Scientist: The target is the anti-sigma factor antagonist from Cytophagales: MKLTYTLEKENKAHFLFVKGDLIGDEVGPKLVELVSDAVNDGIKYFVVDLSEIRYISSSGIGLLITMLTKMRNAGGEVYLTSPSEHVKKLLIITKLNNIFTVFESIEEAKSKI

The starting minibinder is: SRRLRRRAKRRLRRYLRDVAGFSEDEVERVLRYFDDALDEMLEDIAEGFLEYFLRRLDETDDEDERESIIRLFAIIAALEAPPEEREYFLRRLQ

Predicted starting complex, target first:
Amino acid sequence: MKLTYTLEKENKAHFLFVKGDLIGDEVGPKLVELVSDAVNDGIKYFVVDLSEIRYISSSGIGLLITMLTKMRNAGGEVYLTSPSEHVKKLLIITKLNNIFTVFESIEEAKSKI
Amino acid sequence: SRRLRRRAKRRLRRYLRDVAGFSEDEVERVLRYFDDALDEMLEDIAEGFLEYFLRRLDETDDEDERESIIRLFAIIAALEAPPEEREYFLRRLQ
Repeated sequence: MKLTYTLEKENKAHFLFVKGDLIGDEVGPKLVELVSDAVNDGIKYFVVDLSEIRYISSSGIGLLITMLTKMRNAGGEVYLTSPSEHVKKLLIITKLNNIFTVFESIEEAKSKI
Repeated sequence: SRRLRRRAKRRLRRYLRDVAGFSEDEVERVLRYFDDALDEMLEDIAEGFLEYFLRRLDETDDEDERESIIRLFAIIAALEAPPEEREYFLRRLQ
């Protein structure tokens, strides 16, 4: 499934909604660019909503980590929201749930911003 | 860069052999899959991934963080394996 996305900009945070498979395809560099733009705009919270993601490959993990790196280097943070049960299990076995802050919903993430 | 990749593979090899108890053949397969995983990433993405985690490995005093990072290297490699082998390695890494 080709990855598609929508970006919503709010005052303190950008919200990225991704759909399809997170597999490090040609859309990946565009997502990294969106993070770089957020950093340049002084945004400290970049939220990636996973509600429409069914699968994450190794290159998809690499992409998420690269986004995290760029935000953290600028003093910001990346939050993950709304993972499916399958994605939650993946985050747990990879220990990515210890690296990313993961929320059950975008509303929960907003309450912490 | 090839230097960062080589550093990551050295730490991954040690972990697989000494902590996870993989056979030498299994270690070499996982290292090959690790190369495959990084090769499927665009170069800038792979470099950012390696730079971040190798810096954390150098800087952290937290043994749990250190092990989690090296396990992450192992798991991204395992995800590149064919389905049968992938399930096997993921189970072994739990």

Colleague: All structures and binding outcomes here are predictions, with no experiment behind them.

Scientist: What do the binder changes F53→L in helix 3, with I75→Y and E80→Y in helix 4, do?

Colleague: Computed binding goes down. Neither the starting design nor this mutant has a reliable placement on the target, so contacts cannot explain the drop.

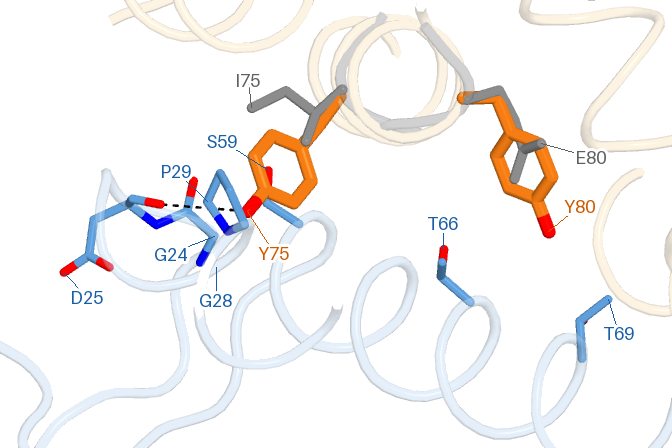
I75→Y and E80→Y near target G24, D25, G28, P29, S59, T66 and T69, with the old binder overlaid on the new pose, old side chains gray, new ones orange and target residues blue. These views use one predicted model apiece and draw its polar contacts as dashes; the text counts only contacts that most of the models share.

Scientist: How about Y52→N and R55→N in helix 3, plus E80→H?

Colleague: That mutant comes out behind the start in the prediction. An aromatic ring and a long positive side chain give way to short amides, but the binding position stays uncertain and no one change can be blamed.

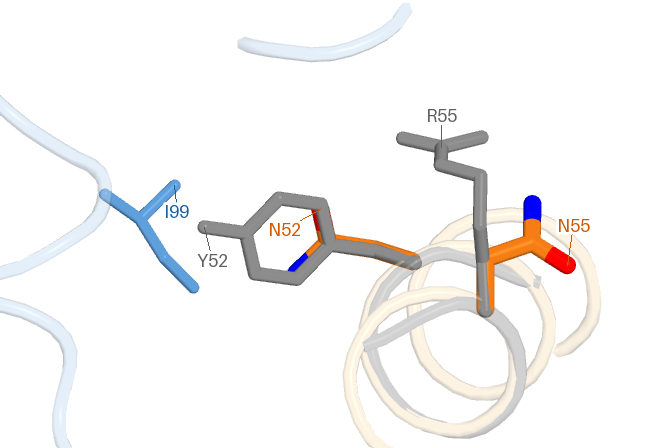
Y52→N and R55→N near target I99, with the old binder overlaid on the new pose.

Scientist: And E80→L alone?

Colleague: Predicted affinity falls. Leucine replaces a carboxylate with hydrocarbon, which may remove a useful polar group, though there is no dependable pose to check.

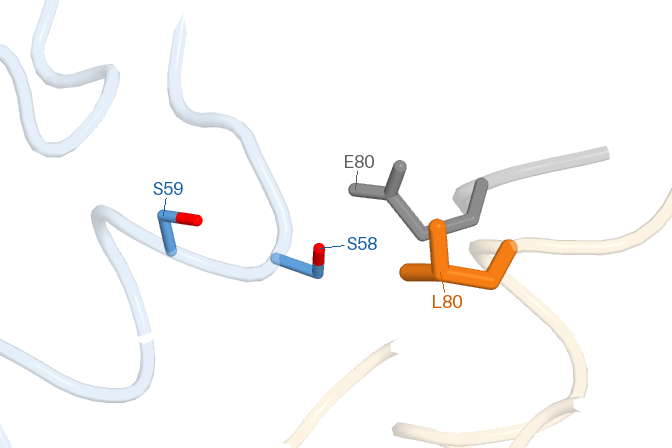
E80→L beside target S58 and S59.

Scientist: What if it is E80→Q?

Colleague: Computed binding goes down here too, with the docking still unsettled. Glutamine keeps glutamate's length and polarity, so the negative charge itself may matter.

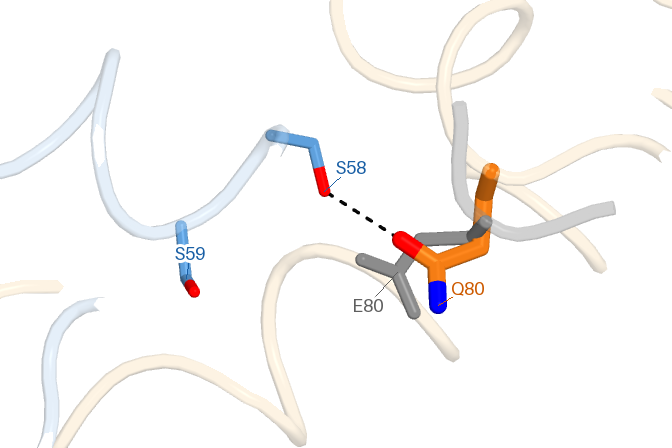
E80→Q beside target S58 and S59.

Scientist: Take G48→D in helix 3 together with I75→L and E80→N.

Colleague: The prediction puts it behind the start. It adds an acid where there was no side chain, reshapes a hydrophobic residue and neutralizes position 80. No trustworthy contacts separate those effects.

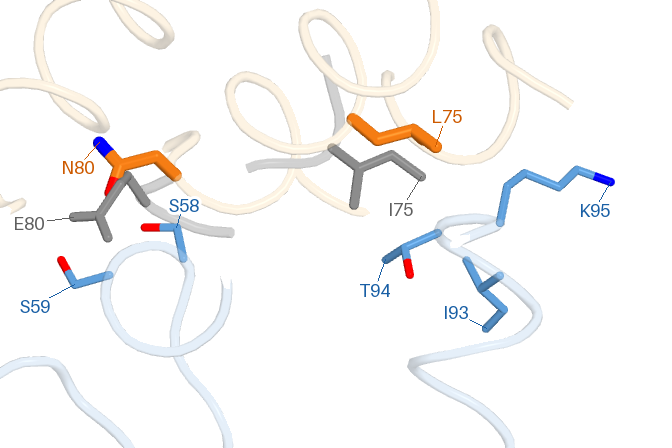
I75→L and E80→N with target S58, S59, I93, T94 and K95.

Scientist: What does L79→A do in helix 4?

Colleague: Predicted affinity falls. Alanine suits a helix but offers much less nonpolar surface, a possible cause that the uncertain pose cannot confirm.

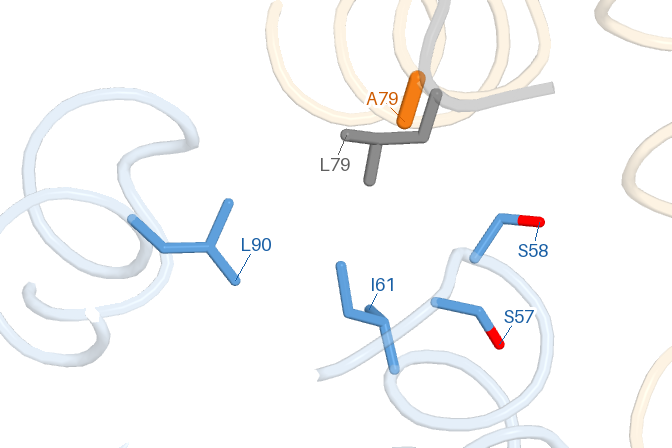
L79→A near target S57, S58, I61 and L90.

Scientist: And I45→E in helix 3?

Colleague: It comes out behind in the prediction. Burying a charge is costly, so this position may need to be hydrophobic, though the binder's placement remains unresolved.

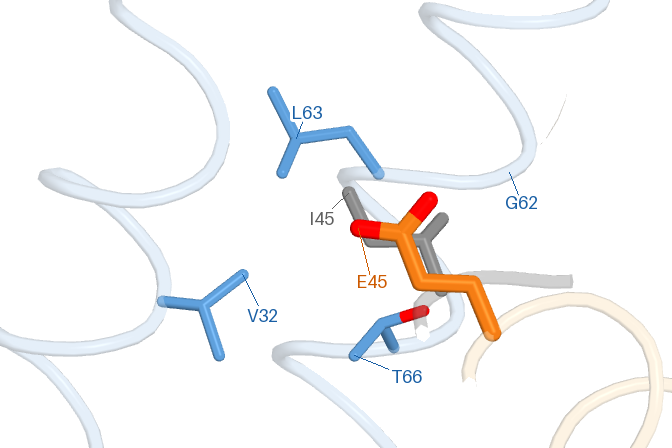
I45→E near target V32, G62, L63 and T66.

Scientist: How does L72→Y in helix 4 fare?

Colleague: Computed binding goes down. Tyrosine is bulkier than leucine and carries a hydroxyl, but without a settled complex I can't say whether either matters.

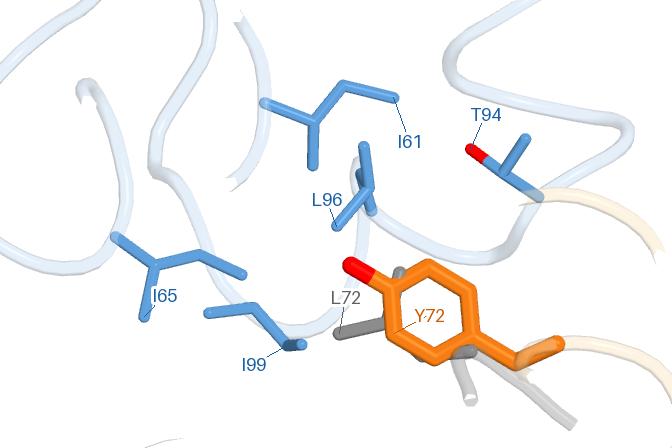
L72→Y among target I61, I65, T94, L96 and I99.

Scientist: Back at position 79, what about L79→V?

Colleague: Predicted affinity falls, again with no reliable pose. Valine and alanine are both shorter than leucine, which suggests that reach counts here.

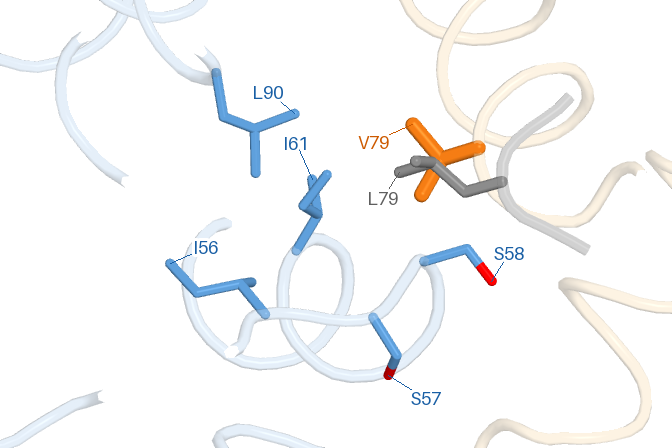
L79→V near target I56, S57, S58, I61 and L90.

Scientist: And Y52→A?

Colleague: That lands behind in the prediction, so the starting design remains the current lead. Losing the ring may cost packing surface, but there are no firm contacts to show it.

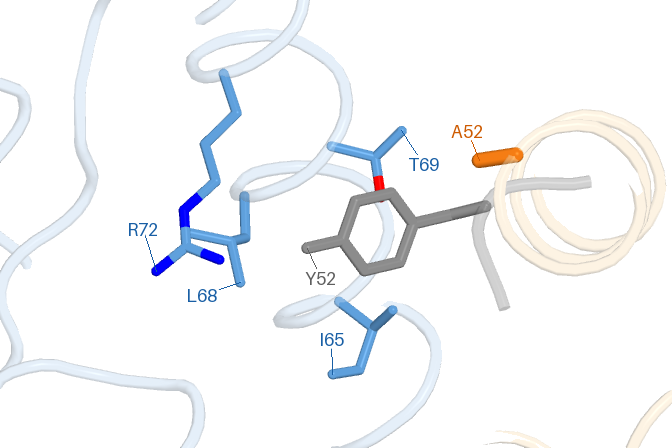
Y52→A near target I65, L68, T69 and R72.

Scientist: What happens with F22→L in a loop, plus A37→M and M41→L in helix 2?

Colleague: Computed binding goes up sharply, and this mutant becomes the current lead. The binder now takes a well-defined position. Its M37 rests against target S58 and S59, and its L41 against target G24, S59 and G62, while its L22 makes no lasting contact.

Glycine and serine are small and leave the target's backbone accessible, so methionine's extra reach and leucine's branched tip plausibly fit close against it. All three changes carry forward, and none can take the credit alone.

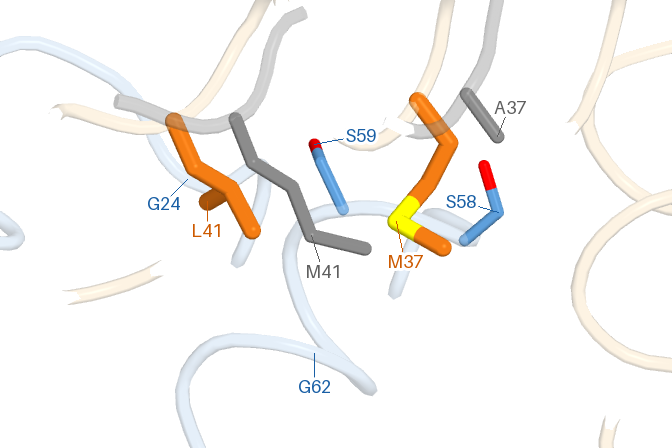
M41→L and A37→M against target G24, S58, S59 and G62.

Scientist: On that lead, what does E51→R in helix 3 do?

Colleague: Predicted affinity falls steeply. Binder E51 only grazes target T69 and N73, yet with arginine the binder loses its defined position. Such light contacts don't explain that. The reversed charge might be unwelcome near a target helix that carries R72.

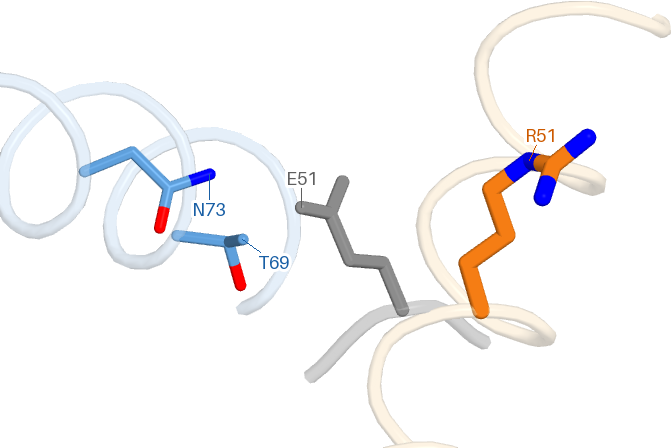
E51→R beside target T69 and N73.

Scientist: How about V19→D in helix 1, E80→D, and E84→D in helix 5?

Colleague: This mutant comes out far behind in the prediction. Binder D80 keeps the hydrogen bond that E80 makes to target S58, and positions 19 and 84 have no steady target partner before or after. Elsewhere, binder L72 loses its packing against target L96. Aspartate is a poor helix former, so a disturbed binder fold is possible, but the changes aren't separated.

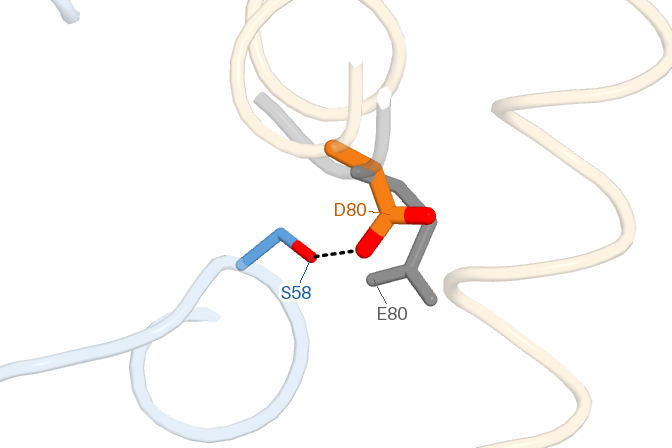
E80→D beside target S58.

Scientist: And V30→I in helix 2?

Colleague: Computed binding goes down a long way. Neither residue engages the target, but contacts shift elsewhere. Binder Y52 and F53 gain packing against target T69 and I65 respectively. Meanwhile binder I45 leaves target L63, and the backbones of binder I45 and F49 lose their hydrogen bonds to target T66. One extra carbon may nudge helix 3 into a poorer seat.

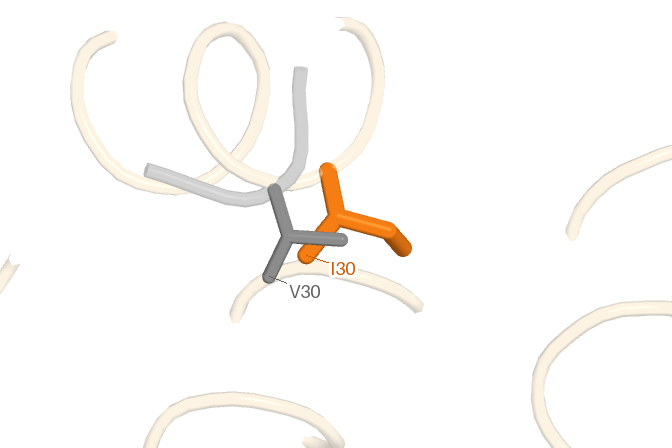
V30→I, with no target residue close enough to draw.

Scientist: What about I45→V, with P83→E and E84→D in helix 5?

Colleague: The prediction places it far behind the current lead. Binder I45 touches target G28, P29, V32, L63 and T66, with a backbone hydrogen bond to T66. Here V45 retains only the packing against L63 and T66. Binder positions 83 and 84 have no stable target contact in either form. The thinner contact at 45 might contribute, but the helix 5 changes could also act indirectly.

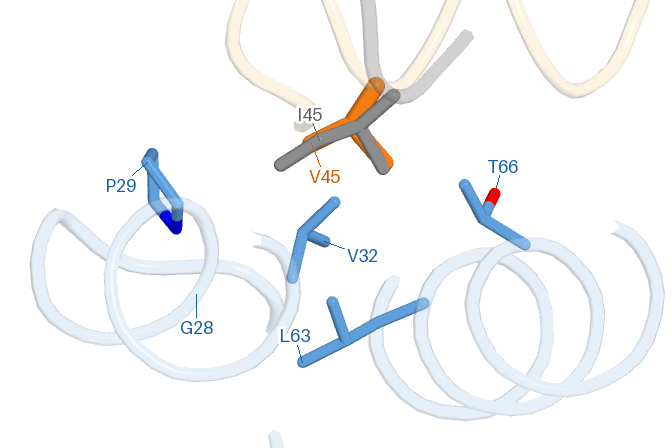
I45→V with target G28, P29, V32, L63 and T66.

Scientist: Suppose I45→V comes with E80→D and the loop change L42→G.

Colleague: Predicted affinity rises, and all three changes enter the current lead. This time binder V45 contacts target P29, V32, L63 and T66 and keeps the backbone hydrogen bond, giving up only G28. Binder D80 still bonds to target S58. Glycine at 42 drops leucine's contact with target P29, but binder E40 now meets target D25, and binder L41 reaches target L63.

Glycine allows backbone angles that other residues resist, so it may let helices 2 and 3 settle more closely, though it isn't tested alone. Evidently V45 and D80 are both tolerated in this company.

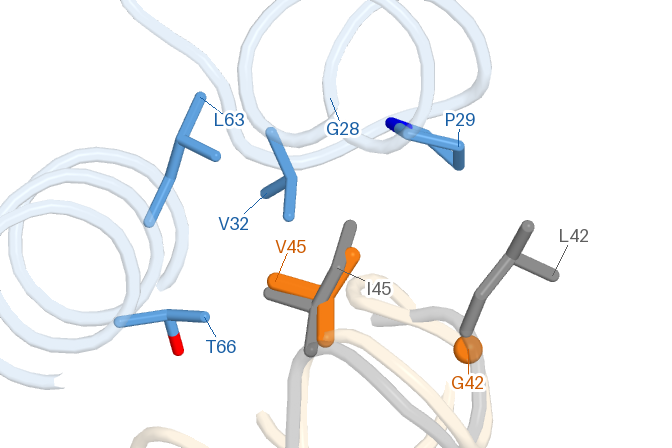
I45→V and L42→G with target G28, P29, V32, L63 and T66.

Scientist: What follows from E24→D in helix 2, with V45→D and G48→D?

Colleague: Computed binding goes down heavily, and the complex is no longer well defined. In the current lead, binder V45 sits on a largely nonpolar patch, and the backbone of binder G48 hydrogen bonds to target T69. Binder E24 has no steady contact. A carboxylate at 45 would have to shed water against hydrocarbon, which fits the earlier I45→E result, but the other changes may share the blame.

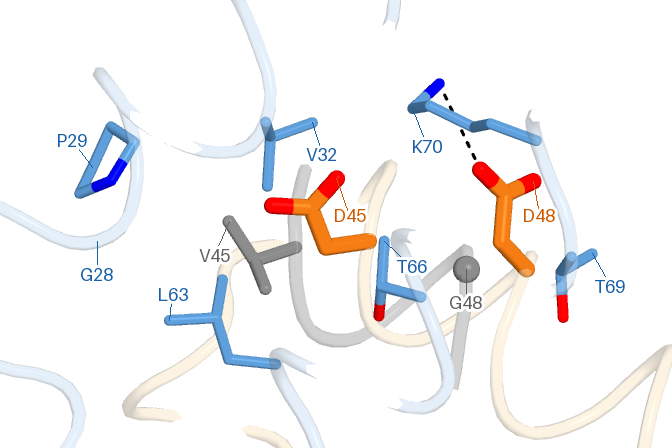
V45→D and G48→D near target G28, P29, V32, L63, T66, T69 and K70.

Scientist: And P83→E by itself?

Colleague: It comes out ahead in the prediction and joins the current lead. Neither proline nor glutamate holds a target contact, so the interface offers no explanation. The effect may come through helix 5's backbone or the binder's charge. This also casts suspicion on E84→D, which appears in two mutants with large predicted losses, although never alone.

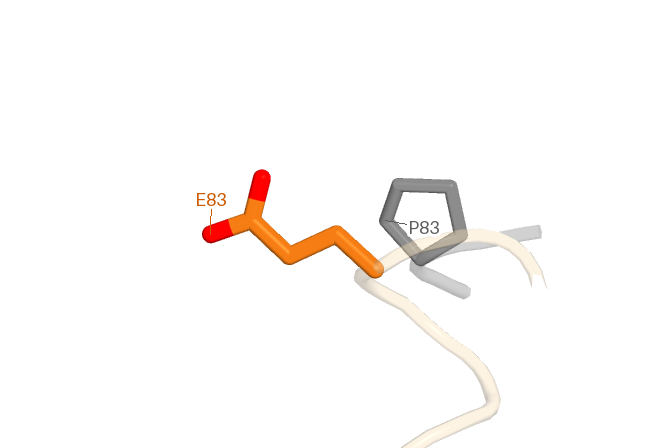
P83→E, with no target residue near enough to show.

Scientist: How do L41→I, L72→H and L79→A fare together?

Colleague: Predicted affinity falls sharply, and the binder has no reliable placement. In the current lead, L41 lies against target G24, S59, G62 and L63, and shares a backbone-to-backbone hydrogen bond with G24. Binder L72 nestles against target K95, L96 and I99, and binder L79 against target L90 and T94.

Isoleucine moves the branch next to the backbone, histidine brings polarity, and alanine shortens the reach, so each could weaken its patch. That agrees with the single changes at 72 and 79, but their shares here are unknown.

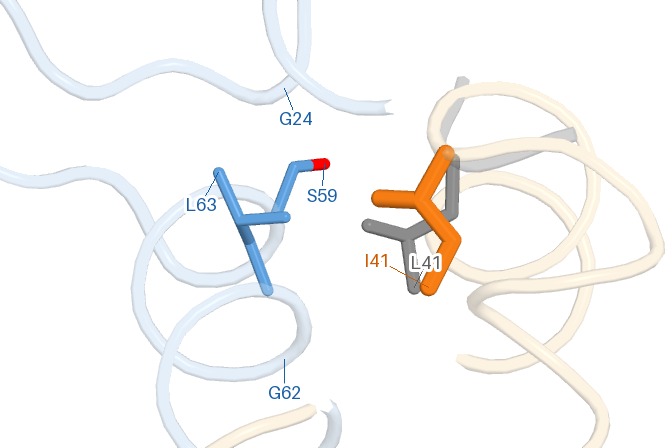
L41→I with target G24, S59, G62 and L63.

Scientist: Which design is best overall?

Colleague: The one carrying F22→L, A37→M, M41→L, L42→G, I45→V, E80→D and P83→E. It comes out far ahead of the start in the prediction, with a confidently modelled interface.

Its sequence is: SRRLRRRAKRRLRRYLRDVAGLSEDEVERVLRYFDDMLDELGEDVAEGFLEYFLRRLDETDDEDERESIIRLFAIIAALDAPEEEREYFLRRLQ

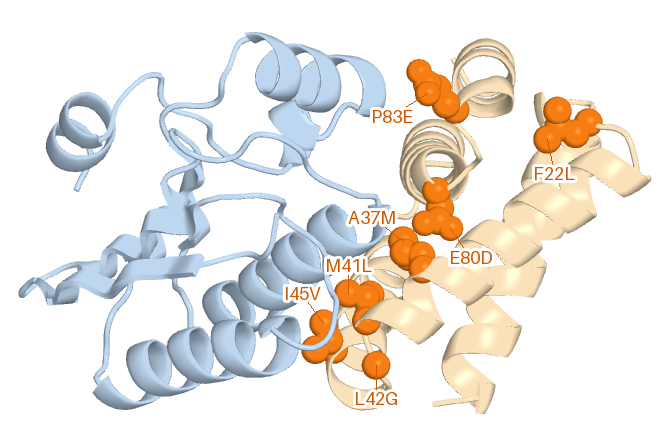
The whole final complex, with the target pale blue, the binder pale orange and side chains that differ from the start as orange spheres.

Scientist: So what does this target want from a binder?

Colleague: The predictions favor nonpolar packing from three binder helices. In helix 2, M37 and L41 cover the small target residues G24, S58, S59 and G62. In helix 3, valine or isoleucine at 45 fits against target P29, V32, L63 and T66, while the aromatic F49 and Y52 meet target I65. In helix 4, leucines at 72 and 79 cover the target surface from L90 to I99, with I75 on target T94 and I76 on target I61.

Hydrogen bonds complete the modelled interface: binder E40 to target S59, binder R55 to target N73, the binder backbone at 45 and 49 to target T66, and an acidic side chain at 80 to target S58. Away from direct contact, the favored design has glutamate at 83 and glycine at 42.

The predictions argue against an acid at binder position 45, a neutral residue at 80, shorter side chains at 52 or 79, a polar ring at 72 and arginine at 51. They also favor keeping V30, where even isoleucine sharply lowers computed binding without any steady contact with the target.